# Design review: an antibody Fv against a Bacillaceae sigma-70 region 2 protein

The target is an RNA polymerase sigma-70 region 2 domain-containing protein from Bacillaceae.

Target sequence: MHIDKLLIERIQKRDTRALEELYDRYSSYLYNLIKRKTNDVKQIISLLKQLFQEIWQNPHHFLQEKYVSIALSNYCMKHL

Starting Fv, numbered sequentially along each chain: VH: QVQLQESGPGLVAPSQSLSITCTVSGFSLYNIFLNWVRQPPGKGLEWLGMIDLDGGTLYNSALKSRLSISKDNSKSQVFLKMNSLHTDDTARYYCARDGLLGPRYWGQGTTVTVSS VL: DIVLTQSPASLSASVGETVTITCRASGNINEDVAWYQQKQGKSPQLLVYYSDLRPDGVPSRFSGSGSGTQYSLKINSLQPDDFGSYYCQHDLLFSFTFGGGTKLEIK

In silico complex, binder last:
Amino acid sequence: MHIDKLLIERIQKRDTRALEELYDRYSSYLYNLIKRKTNDVKQIISLLKQLFQEIWQNPHHFLQEKYVSIALSNYCMKHL
Amino acid sequence: QVQLQESGPGLVAPSQSLSITCTVSGFSLYNIFLNWVRQPPGKGLEWLGMIDLDGGTLYNSALKSRLSISKDNSKSQVFLKMNSLHTDDTARYYCARDGLLGPRYWGQGTTVTVSS
Amino acid sequence: DIVLTQSPASLSASVGETVTITCRASGNINEDVAWYQQKQGKSPQLLVYYSDLRPDGVPSRFSGSGSGTQYSLKINSLQPDDFGSYYCQHDLLFSFTFGGGTKLEIK
């Protein structure tokens, strides 16, 4: 059982706590991932906010990969 | 679980420097952004700056020349320094942990009075 | 930098009433608006983020709305514990901008 897919399923049911839990799990990892590509802290934070807005609006888009972590990383790399 | 506590000098003379410490518990500073916000008596909130996971900083442009934010991850402490104090710098000073789209967890704040 | 203008600056209302506080941005902020409550002598507490989302534990009588440059916080059926100050915030970390605040007092 994959905890991240359970979080996405809770987000599909409009559970805002699941969105916040997902943010707490991944914000540091994703921040550091994006920082390898840019030192513009404003850009990094804007991208993280865009990502979590997209997760809230279209959570099913983040279930297309084997792991949610891959879906999150792919979004960040595509939208730099 | 996450707790933030500010400690500062209370009373400071004009032209001197202010140092405030924010002590964080319940979470690692390696994993959080931390914001500083102040509130003059009877007035609204003013963001001062932030420190990122790696110690990178950003400051309110109006105050940037007088501000310094740093941290010690091993002590779970974040530091605010402000130079060349004016009486207008009298305020309650808060640290706040970032959450999704904004500061979520706030300390109680510590009052600093700038007076001769 | 984005400027947030709150209105009204102060508001008197009775328990059980419904009130609305507004926040106007000087430019489009794409629903990236938070609302904070600050009770007298206490630190601010987050009520709403992304314009209309409530964190867990915030009562449903608080609701946010808006788009573009116009945003509002509605408080249905005011409770005694709701009196205090309310701030809107636009949260791109590099120009954290708070509105001037709205003081909500008991009539």

All structures and binding outcomes here are computed predictions, and none has been measured.

## Variant 1

Heavy-chain p.Gly99Leu / light-chain p.Asp91Arg is a poorer predicted binder than the starting design, which remains the current lead. In the lead, heavy-chain Gly99 in CDR-H3 grazes target Tyr23, and light-chain Asp91 in CDR-L3 forms a salt bridge with target Lys49. The variant cannot be placed reliably on the target. Repulsion between the new arginine and that lysine is a plausible cause, though neither replacement is tested alone.

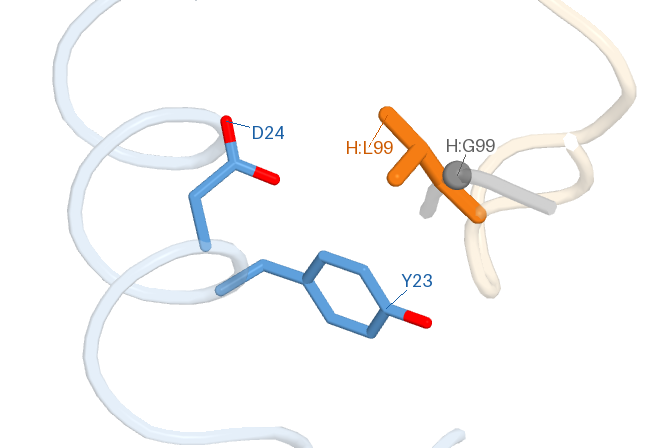
Heavy-chain p.Gly99Leu beside target Tyr23 and Asp24, with the old residue gray, the new one orange and the target's residues blue. In every panel, a dashed line is a polar contact in that particular model; the text counts only contacts that most of the models share.

## Variant 2

Heavy-chain p.Asp52Ile / heavy-chain p.Arg104Asn / light-chain p.Tyr50Leu comes out far behind in the prediction. In the current lead, heavy-chain Asp52 hydrogen-bonds to target Tyr31 and pairs with target Lys35, while heavy-chain Arg104 pairs with target Glu20. Light-chain Tyr50 lies against target Phe52 and Gln53 and hydrogen-bonds to the target backbone. No dependable binding arrangement emerges, perhaps because CDR-H2, CDR-H3 and CDR-L2 all lose polar groups at once.

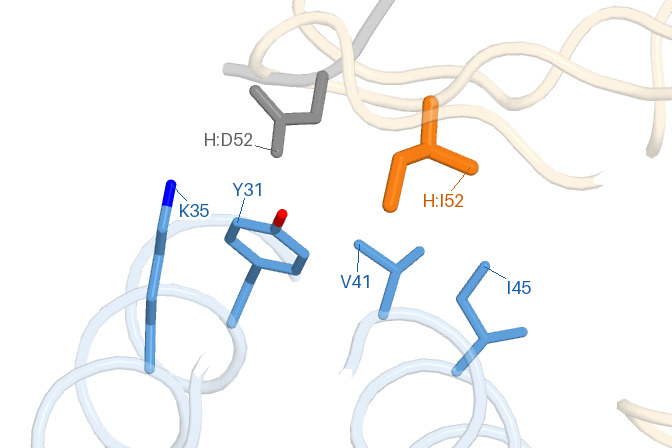
Heavy-chain p.Asp52Ile with target Tyr31, Lys35, Val41 and Ile45.

## Variant 3

Heavy-chain p.Leu53Asn / light-chain p.Phe94Leu is predicted to be roughly neutral and is not kept. Heavy-chain position 53 in CDR-H2 trades packing against target Ser28 and Tyr31 for a hydrogen bond to target Asn32. In CDR-L3, the smaller leucine retains target Lys42 but gives up target Val41 and Ile45. The new bond may offset the lost packing, or that packing may contribute little.

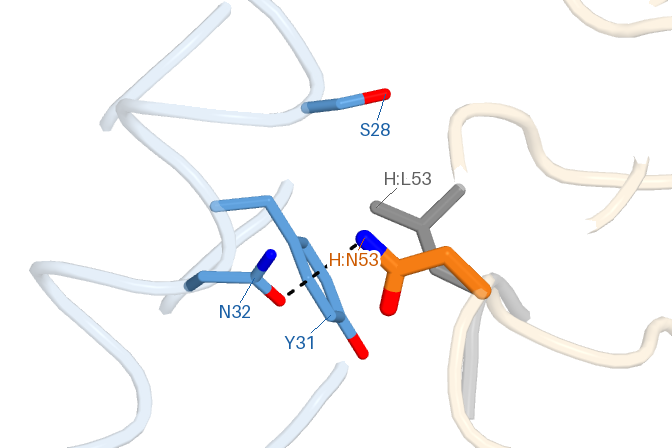
Heavy-chain p.Leu53Asn with target Ser28, Tyr31 and Asn32.

## Variant 4

With heavy-chain p.Leu101Phe / light-chain p.Leu93Gly, the modelled interface improves, and this becomes the current lead. Heavy-chain Leu101 in CDR-H3 meets only target Lys49, whereas phenylalanine also reaches target Phe52 and Gln53. Light-chain position 93, previously unengaged, now skims target Lys42 and Ser46. Elsewhere, heavy-chain Asp54 settles against target Lys35, and light-chain Tyr50 hydrogen-bonds to target Gln57. The broad ring plausibly covers the helix better, but the glycine may also help by making room.

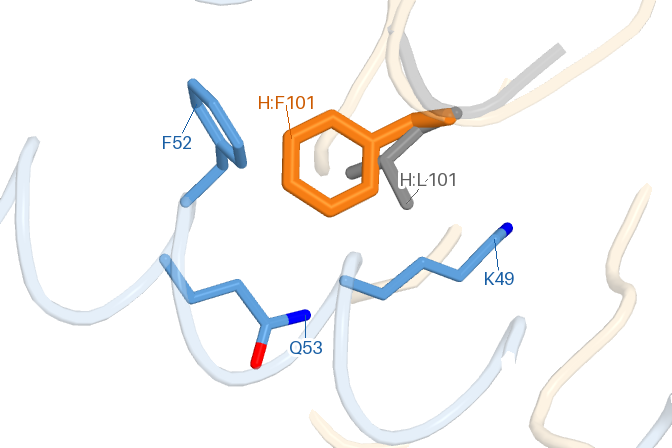
Heavy-chain p.Leu101Phe with target Lys49, Phe52 and Gln53.

## Variant 5

Heavy-chain p.Leu53Thr / heavy-chain p.Arg104Lys / light-chain p.Gly93Asp comes out about level in the prediction, so the current lead stands. Like asparagine earlier, heavy-chain Thr53 exchanges packing for a hydrogen bond to target Asn32. Heavy-chain Lys104 preserves the salt bridge to target Glu20, suggesting that either positive side chain can serve. Light-chain Asp93 only brushes target Lys42, and heavy-chain Asn31 loses its backbone hydrogen bond to target Ser28.

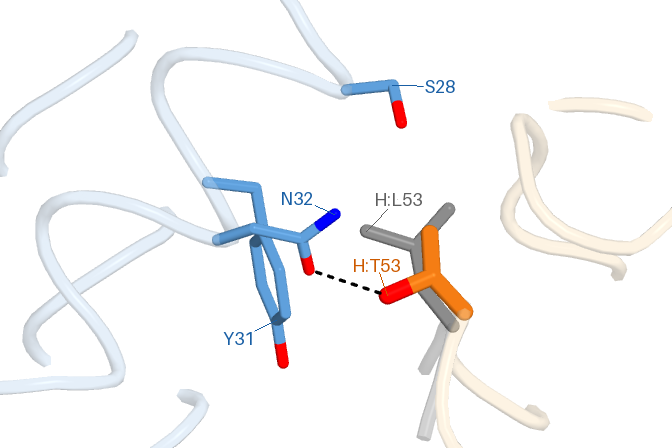
Heavy-chain p.Leu53Thr with target Ser28, Tyr31 and Asn32.

## Variant 6

The calculation disfavors heavy-chain p.Phe33Tyr / p.Asp54Glu / p.Arg97Ser. In CDR-H1, Phe33 rests against target Tyr31, but the more polar tyrosine merely grazes target Ile45. Heavy-chain Glu54 stays against target Lys35 without the salt bridge, so side-chain length appears to matter as well as charge. Heavy-chain Ser97 loses the arginine's faint contact with target Asp24. Any of these losses could contribute.

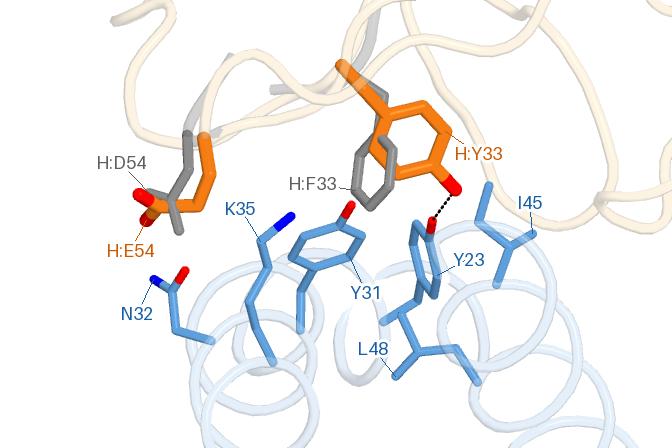
Heavy-chain p.Phe33Tyr / p.Asp54Glu with target residues including Tyr31, Lys35 and Ile45.

## Variant 7

Heavy-chain p.Thr57Trp / light-chain p.Asp56Arg / light-chain p.Gly93Tyr is predicted to be deleterious. Light-chain position 56 in CDR-L2 still lies against target Arg17, but now brings a like charge close to it. That repulsion is the likeliest explanation. The added aromatic bulk finds little use: heavy-chain position 57 remains without a lasting partner, and light-chain Tyr93 scarcely reaches target Lys42.

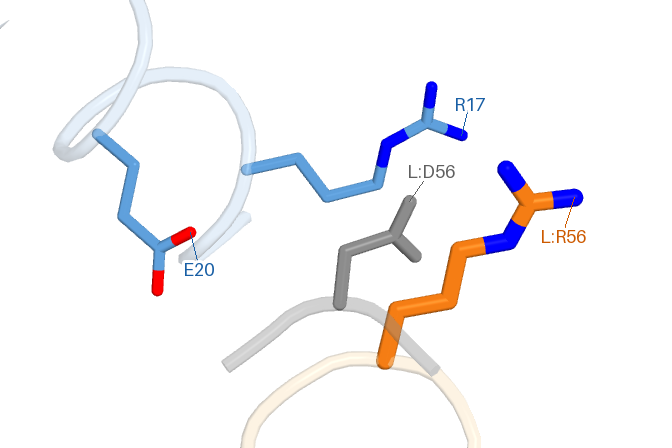
Light-chain p.Asp56Arg with target Arg17 and Glu20.

## Variant 8

Heavy-chain p.Asp52Thr / light-chain p.Phe94Thr / light-chain p.Phe96Met is a better predicted binder and takes over as the current lead. Heavy-chain Thr52 gives up the aspartate's hydrogen bond and salt bridge, only skimming target Tyr31 and Val41. Nearby, heavy-chain Asp54 takes up hydrogen bonding and packing with target Tyr31, while losing its packing against target Lys35. Light-chain Thr94 has a looser contact with target Lys42, and light-chain position 96 stays unengaged.

These contacts do not readily explain the gain. One possibility is that removing one of two neighboring acids lets CDR-H2 settle more comfortably.

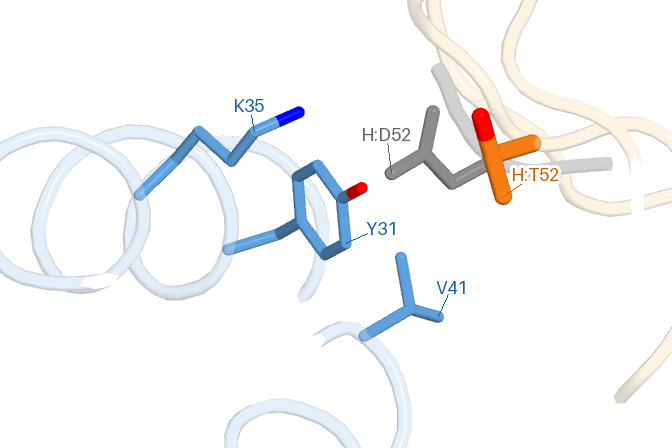
Heavy-chain p.Asp52Thr with target Tyr31, Lys35 and Val41.

## Variant 9

With heavy-chain p.Asn31Met / heavy-chain p.Leu100Phe / light-chain p.Tyr50Asp, the modelled interface deteriorates. Heavy-chain Met31 loses the backbone hydrogen bond to target Ser28. Heavy-chain Phe100 meets target Leu19, Tyr23 and Phe52 just as leucine does, gaining no partner for its size. Light-chain Asp50 replaces packing against target Gln53 with a hydrogen bond, which may not repay the loss of the ring's surface.

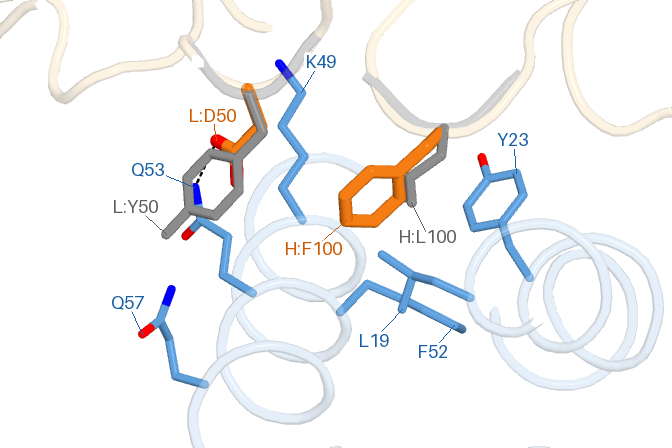
Heavy-chain p.Leu100Phe / light-chain p.Tyr50Asp with target residues including Leu19, Tyr23, Phe52 and Gln53.

## Variant 10

Light-chain p.Tyr49Leu / p.Tyr50Phe comes out behind the current lead in the prediction. The framework residue Tyr49 lies against target Glu20 and hydrogen-bonds to it, whereas the shorter, nonpolar leucine does neither. Light-chain Phe50 extends its contact from target Gln53 to target Phe52 and Trp56, while heavy-chain Phe101 loses target Gln53 and light-chain backbone hydrogen bonds rearrange. The wider aromatic contact may be too little to compensate for the loss at target Glu20.

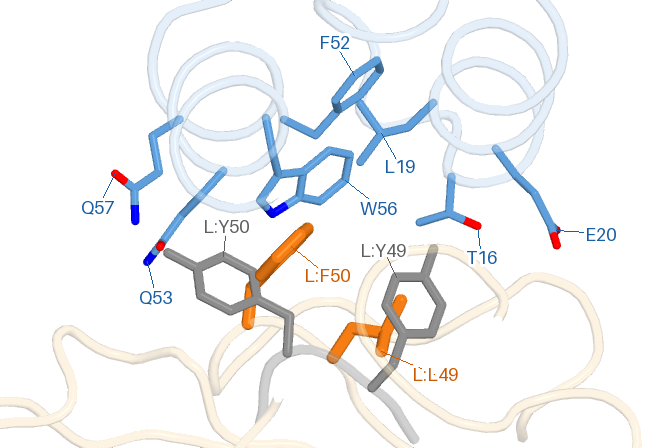
Light-chain p.Tyr49Leu / p.Tyr50Phe with target residues including Glu20, Phe52, Gln53 and Trp56.

## Variant 11

Heavy-chain p.Gly99Val / light-chain p.Tyr50His is disfavored by the calculation. Heavy-chain Val99, like glycine, only brushes target Tyr23. Light-chain His50 stays against target Gln53 and adds a hydrogen bond to it, so the contacts do not account for the result. A beta-branched valine might strain CDR-H3, or the smaller histidine ring might bury less surface.

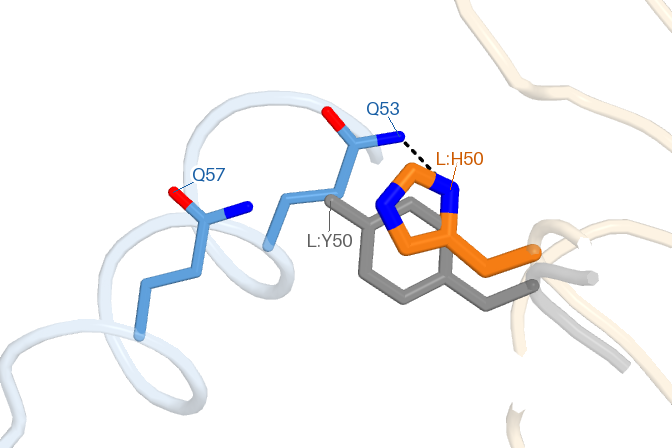
Light-chain p.Tyr50His with target Gln53 and Gln57.

## Variant 12

Heavy-chain p.Gly56Asn / light-chain p.Leu92Asp is predicted to be beneficial, and both replacements enter the current lead. Neither old residue engages the target consistently. In CDR-H2, Asn56 now rests against target Val41, and neighboring heavy-chain Asp54 regains its packing against target Lys35. In CDR-L3, Asp92 lightly contacts target Lys42 and Ser46. Both the added side-chain surface and an acid near a lysine could help.

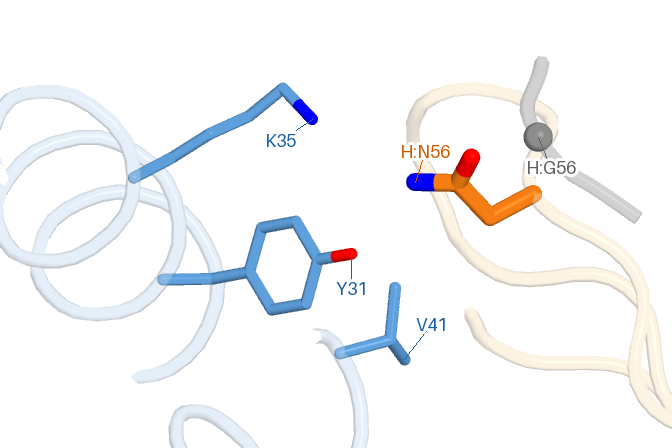
Heavy-chain p.Gly56Asn with target Tyr31, Lys35 and Val41.

## Variant 13

Heavy-chain p.Asn31Lys / p.Ile32Ala / p.Gly99Leu comes out ahead in the prediction and becomes the current lead. In CDR-H1, Lys31 keeps packing against target Ser28 but drops the hydrogen bond, and position 32 remains unengaged. In CDR-H3, Leu99 lies against target Glu20 and Tyr23, where glycine offered almost nothing.

The surrounding contacts shift too. Heavy-chain Asp98 and Leu100 gain backbone hydrogen bonds to target Tyr23 and Lys49, respectively, and heavy-chain Leu100 exchanges target Leu19 for target Leu48. Heavy-chain Phe101 loses its packing with target Lys49, as does heavy-chain Asp54 with target Lys35. Leucine plausibly fills space that glycine and valine leave open. Its presence here also points toward light-chain Arg91 as the trouble in variant 1, although the backgrounds differ.

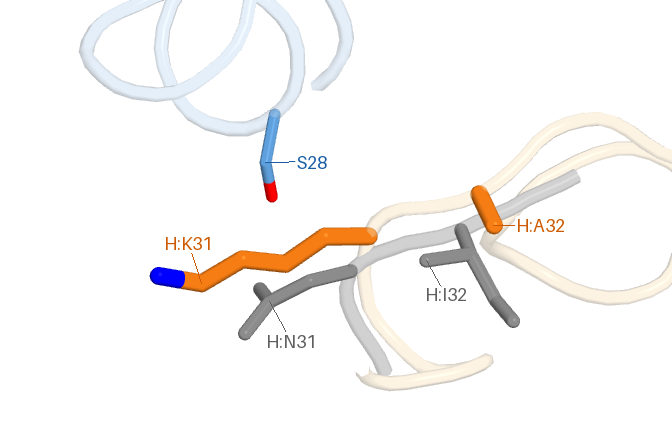
Heavy-chain p.Asn31Lys / p.Ile32Ala with target Ser28.

## Variant 14

Heavy-chain p.Met50Tyr / light-chain p.Asp52Phe gives a poorer predicted binder. Heavy-chain Tyr50 firms up a marginal contact with target Ile45, while light-chain Phe52 only skims target Trp56 and Gln57. Other packing shifts, and light-chain Asp91 gains a salt bridge to target Lys49. However, the backbone hydrogen bonds of heavy-chain Asp98 and Leu100 disappear, suggesting that the added bulk disturbs the seating of CDR-H3.

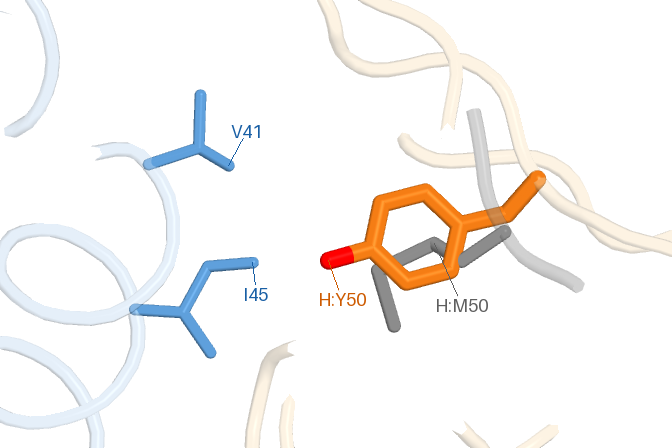
Heavy-chain p.Met50Tyr with target Val41 and Ile45.

## Variant 15

With heavy-chain p.Thr52Asp / light-chain p.Leu53Ile / light-chain p.Pro55Ala, the modelled interface deteriorates sharply. In the current lead, heavy-chain Thr52 contacts and hydrogen-bonds to target Tyr31. Aspartate does the same, but heavy-chain Asp54 loses its own bond to that tyrosine. In CDR-L2, Ile53 keeps target Trp56 but loses target Thr16, and Ala55 gives up proline's slight contacts with target Thr16 and Glu20.

Hydrogen bonds from heavy-chain Asp98 to target Tyr23 and from light-chain Tyr50 to target Gln53 also vanish. A reshaped CDR-L2 and renewed crowding of acids in CDR-H2 are both possible causes.

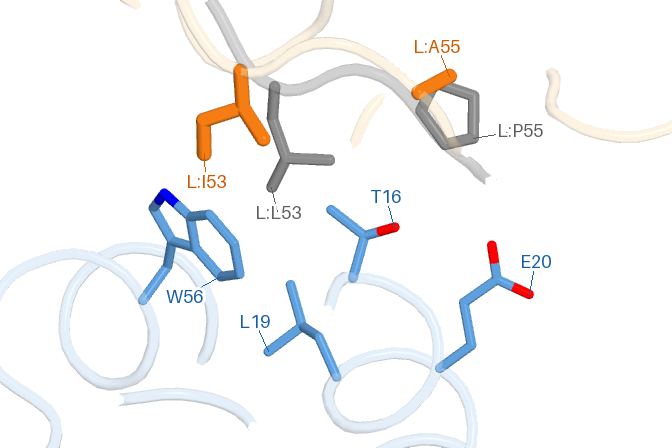
Light-chain p.Leu53Ile / p.Pro55Ala with target Thr16, Leu19, Glu20 and Trp56.

## Variant 16

Heavy-chain p.Leu53Phe / heavy-chain p.Arg97Tyr / light-chain p.Gly93Leu is predicted to be deleterious. Heavy-chain Phe53 adds contact with target Ser27, and light-chain Leu93 sits more firmly against target Lys42, Ile45 and Ser46. Heavy-chain Tyr97, however, cannot keep the arginine's salt bridge to target Asp24, and heavy-chain Asp98 and Tyr105 lose their hydrogen bonds to target Tyr23 and Glu20. The polar losses seem to outweigh the extra packing.

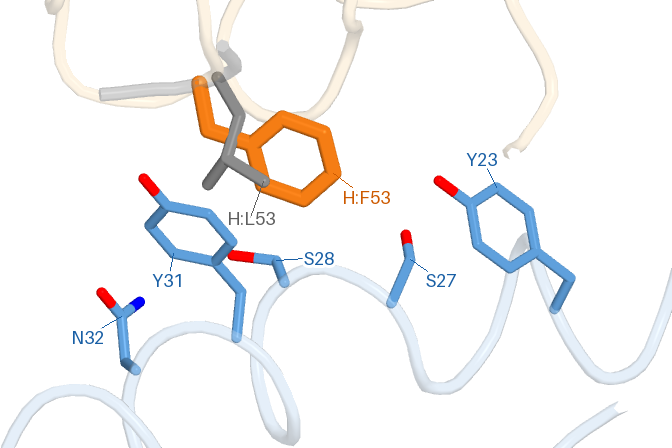
Heavy-chain p.Leu53Phe with target residues including Ser27, Ser28 and Tyr31.

## The final design and what the target favors

Variant 13 is the best design overall and a far better predicted binder than the start, with a confidently modelled interface. It carries heavy-chain p.Asn31Lys / p.Ile32Ala / p.Asp52Thr / p.Gly56Asn / p.Gly99Leu / p.Leu101Phe and light-chain p.Leu92Asp / p.Leu93Gly / p.Phe94Thr / p.Phe96Met.

Final sequence: VH: QVQLQESGPGLVAPSQSLSITCTVSGFSLYKAFLNWVRQPPGKGLEWLGMITLDGNTLYNSALKSRLSISKDNSKSQVFLKMNSLHTDDTARYYCARDLLFGPRYWGQGTTVTVSS VL: DIVLTQSPASLSASVGETVTITCRASGNINEDVAWYQQKQGKSPQLLVYYSDLRPDGVPSRFSGSGSGTQYSLKINSLQPDDFGSYYCQHDDGTSMTFGGGTKLEIK

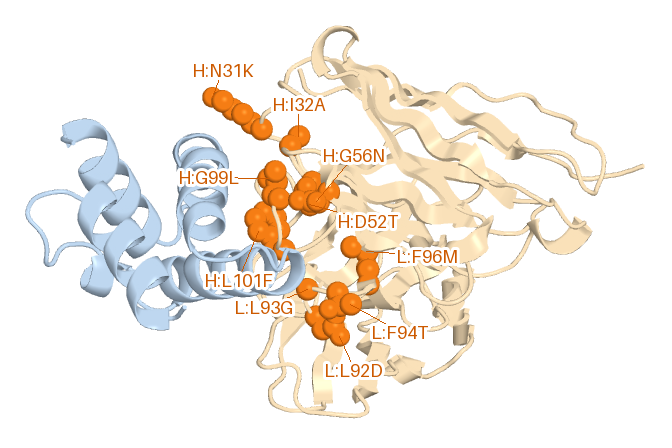
The final complex, with the target pale blue, the binder pale orange and the side chains that differ from the start as orange spheres.

The predictions favor nonpolar cover for the target's helices, supported by matched charges. Every variant combines replacements, so the preferences at single positions are inferences.

For the cover, they favor leucines at heavy-chain 99 and 100 around target Tyr23, along with CDR-H3 backbone hydrogen bonds to target Tyr23 and Lys49. Light-chain Tyr50 covers target Phe52, Gln53 and Trp56, and every variant that replaces it falls behind. Light-chain Tyr49 and Leu53 extend this surface to target Leu19 and Thr16. Around target Tyr31, the favored heavy-chain arrangement is aromatic Phe33, small neutral Thr52 and short acidic Asp54, with Asn56 reaching target Val41. Heavy-chain position 53 appears to accept leucine, asparagine or threonine.

For the charges, the predictions favor positive side chains at heavy-chain 97 and 104, facing target Asp24 and Glu20. They favor acids at heavy-chain 54 near target Lys35, light-chain 32 and 91 near target Lys49, and light-chain 56 near target Arg17.

They disfavor arginine beside the target's basic residues, and extra bulk that costs salt bridges or CDR-H3 backbone hydrogen bonds.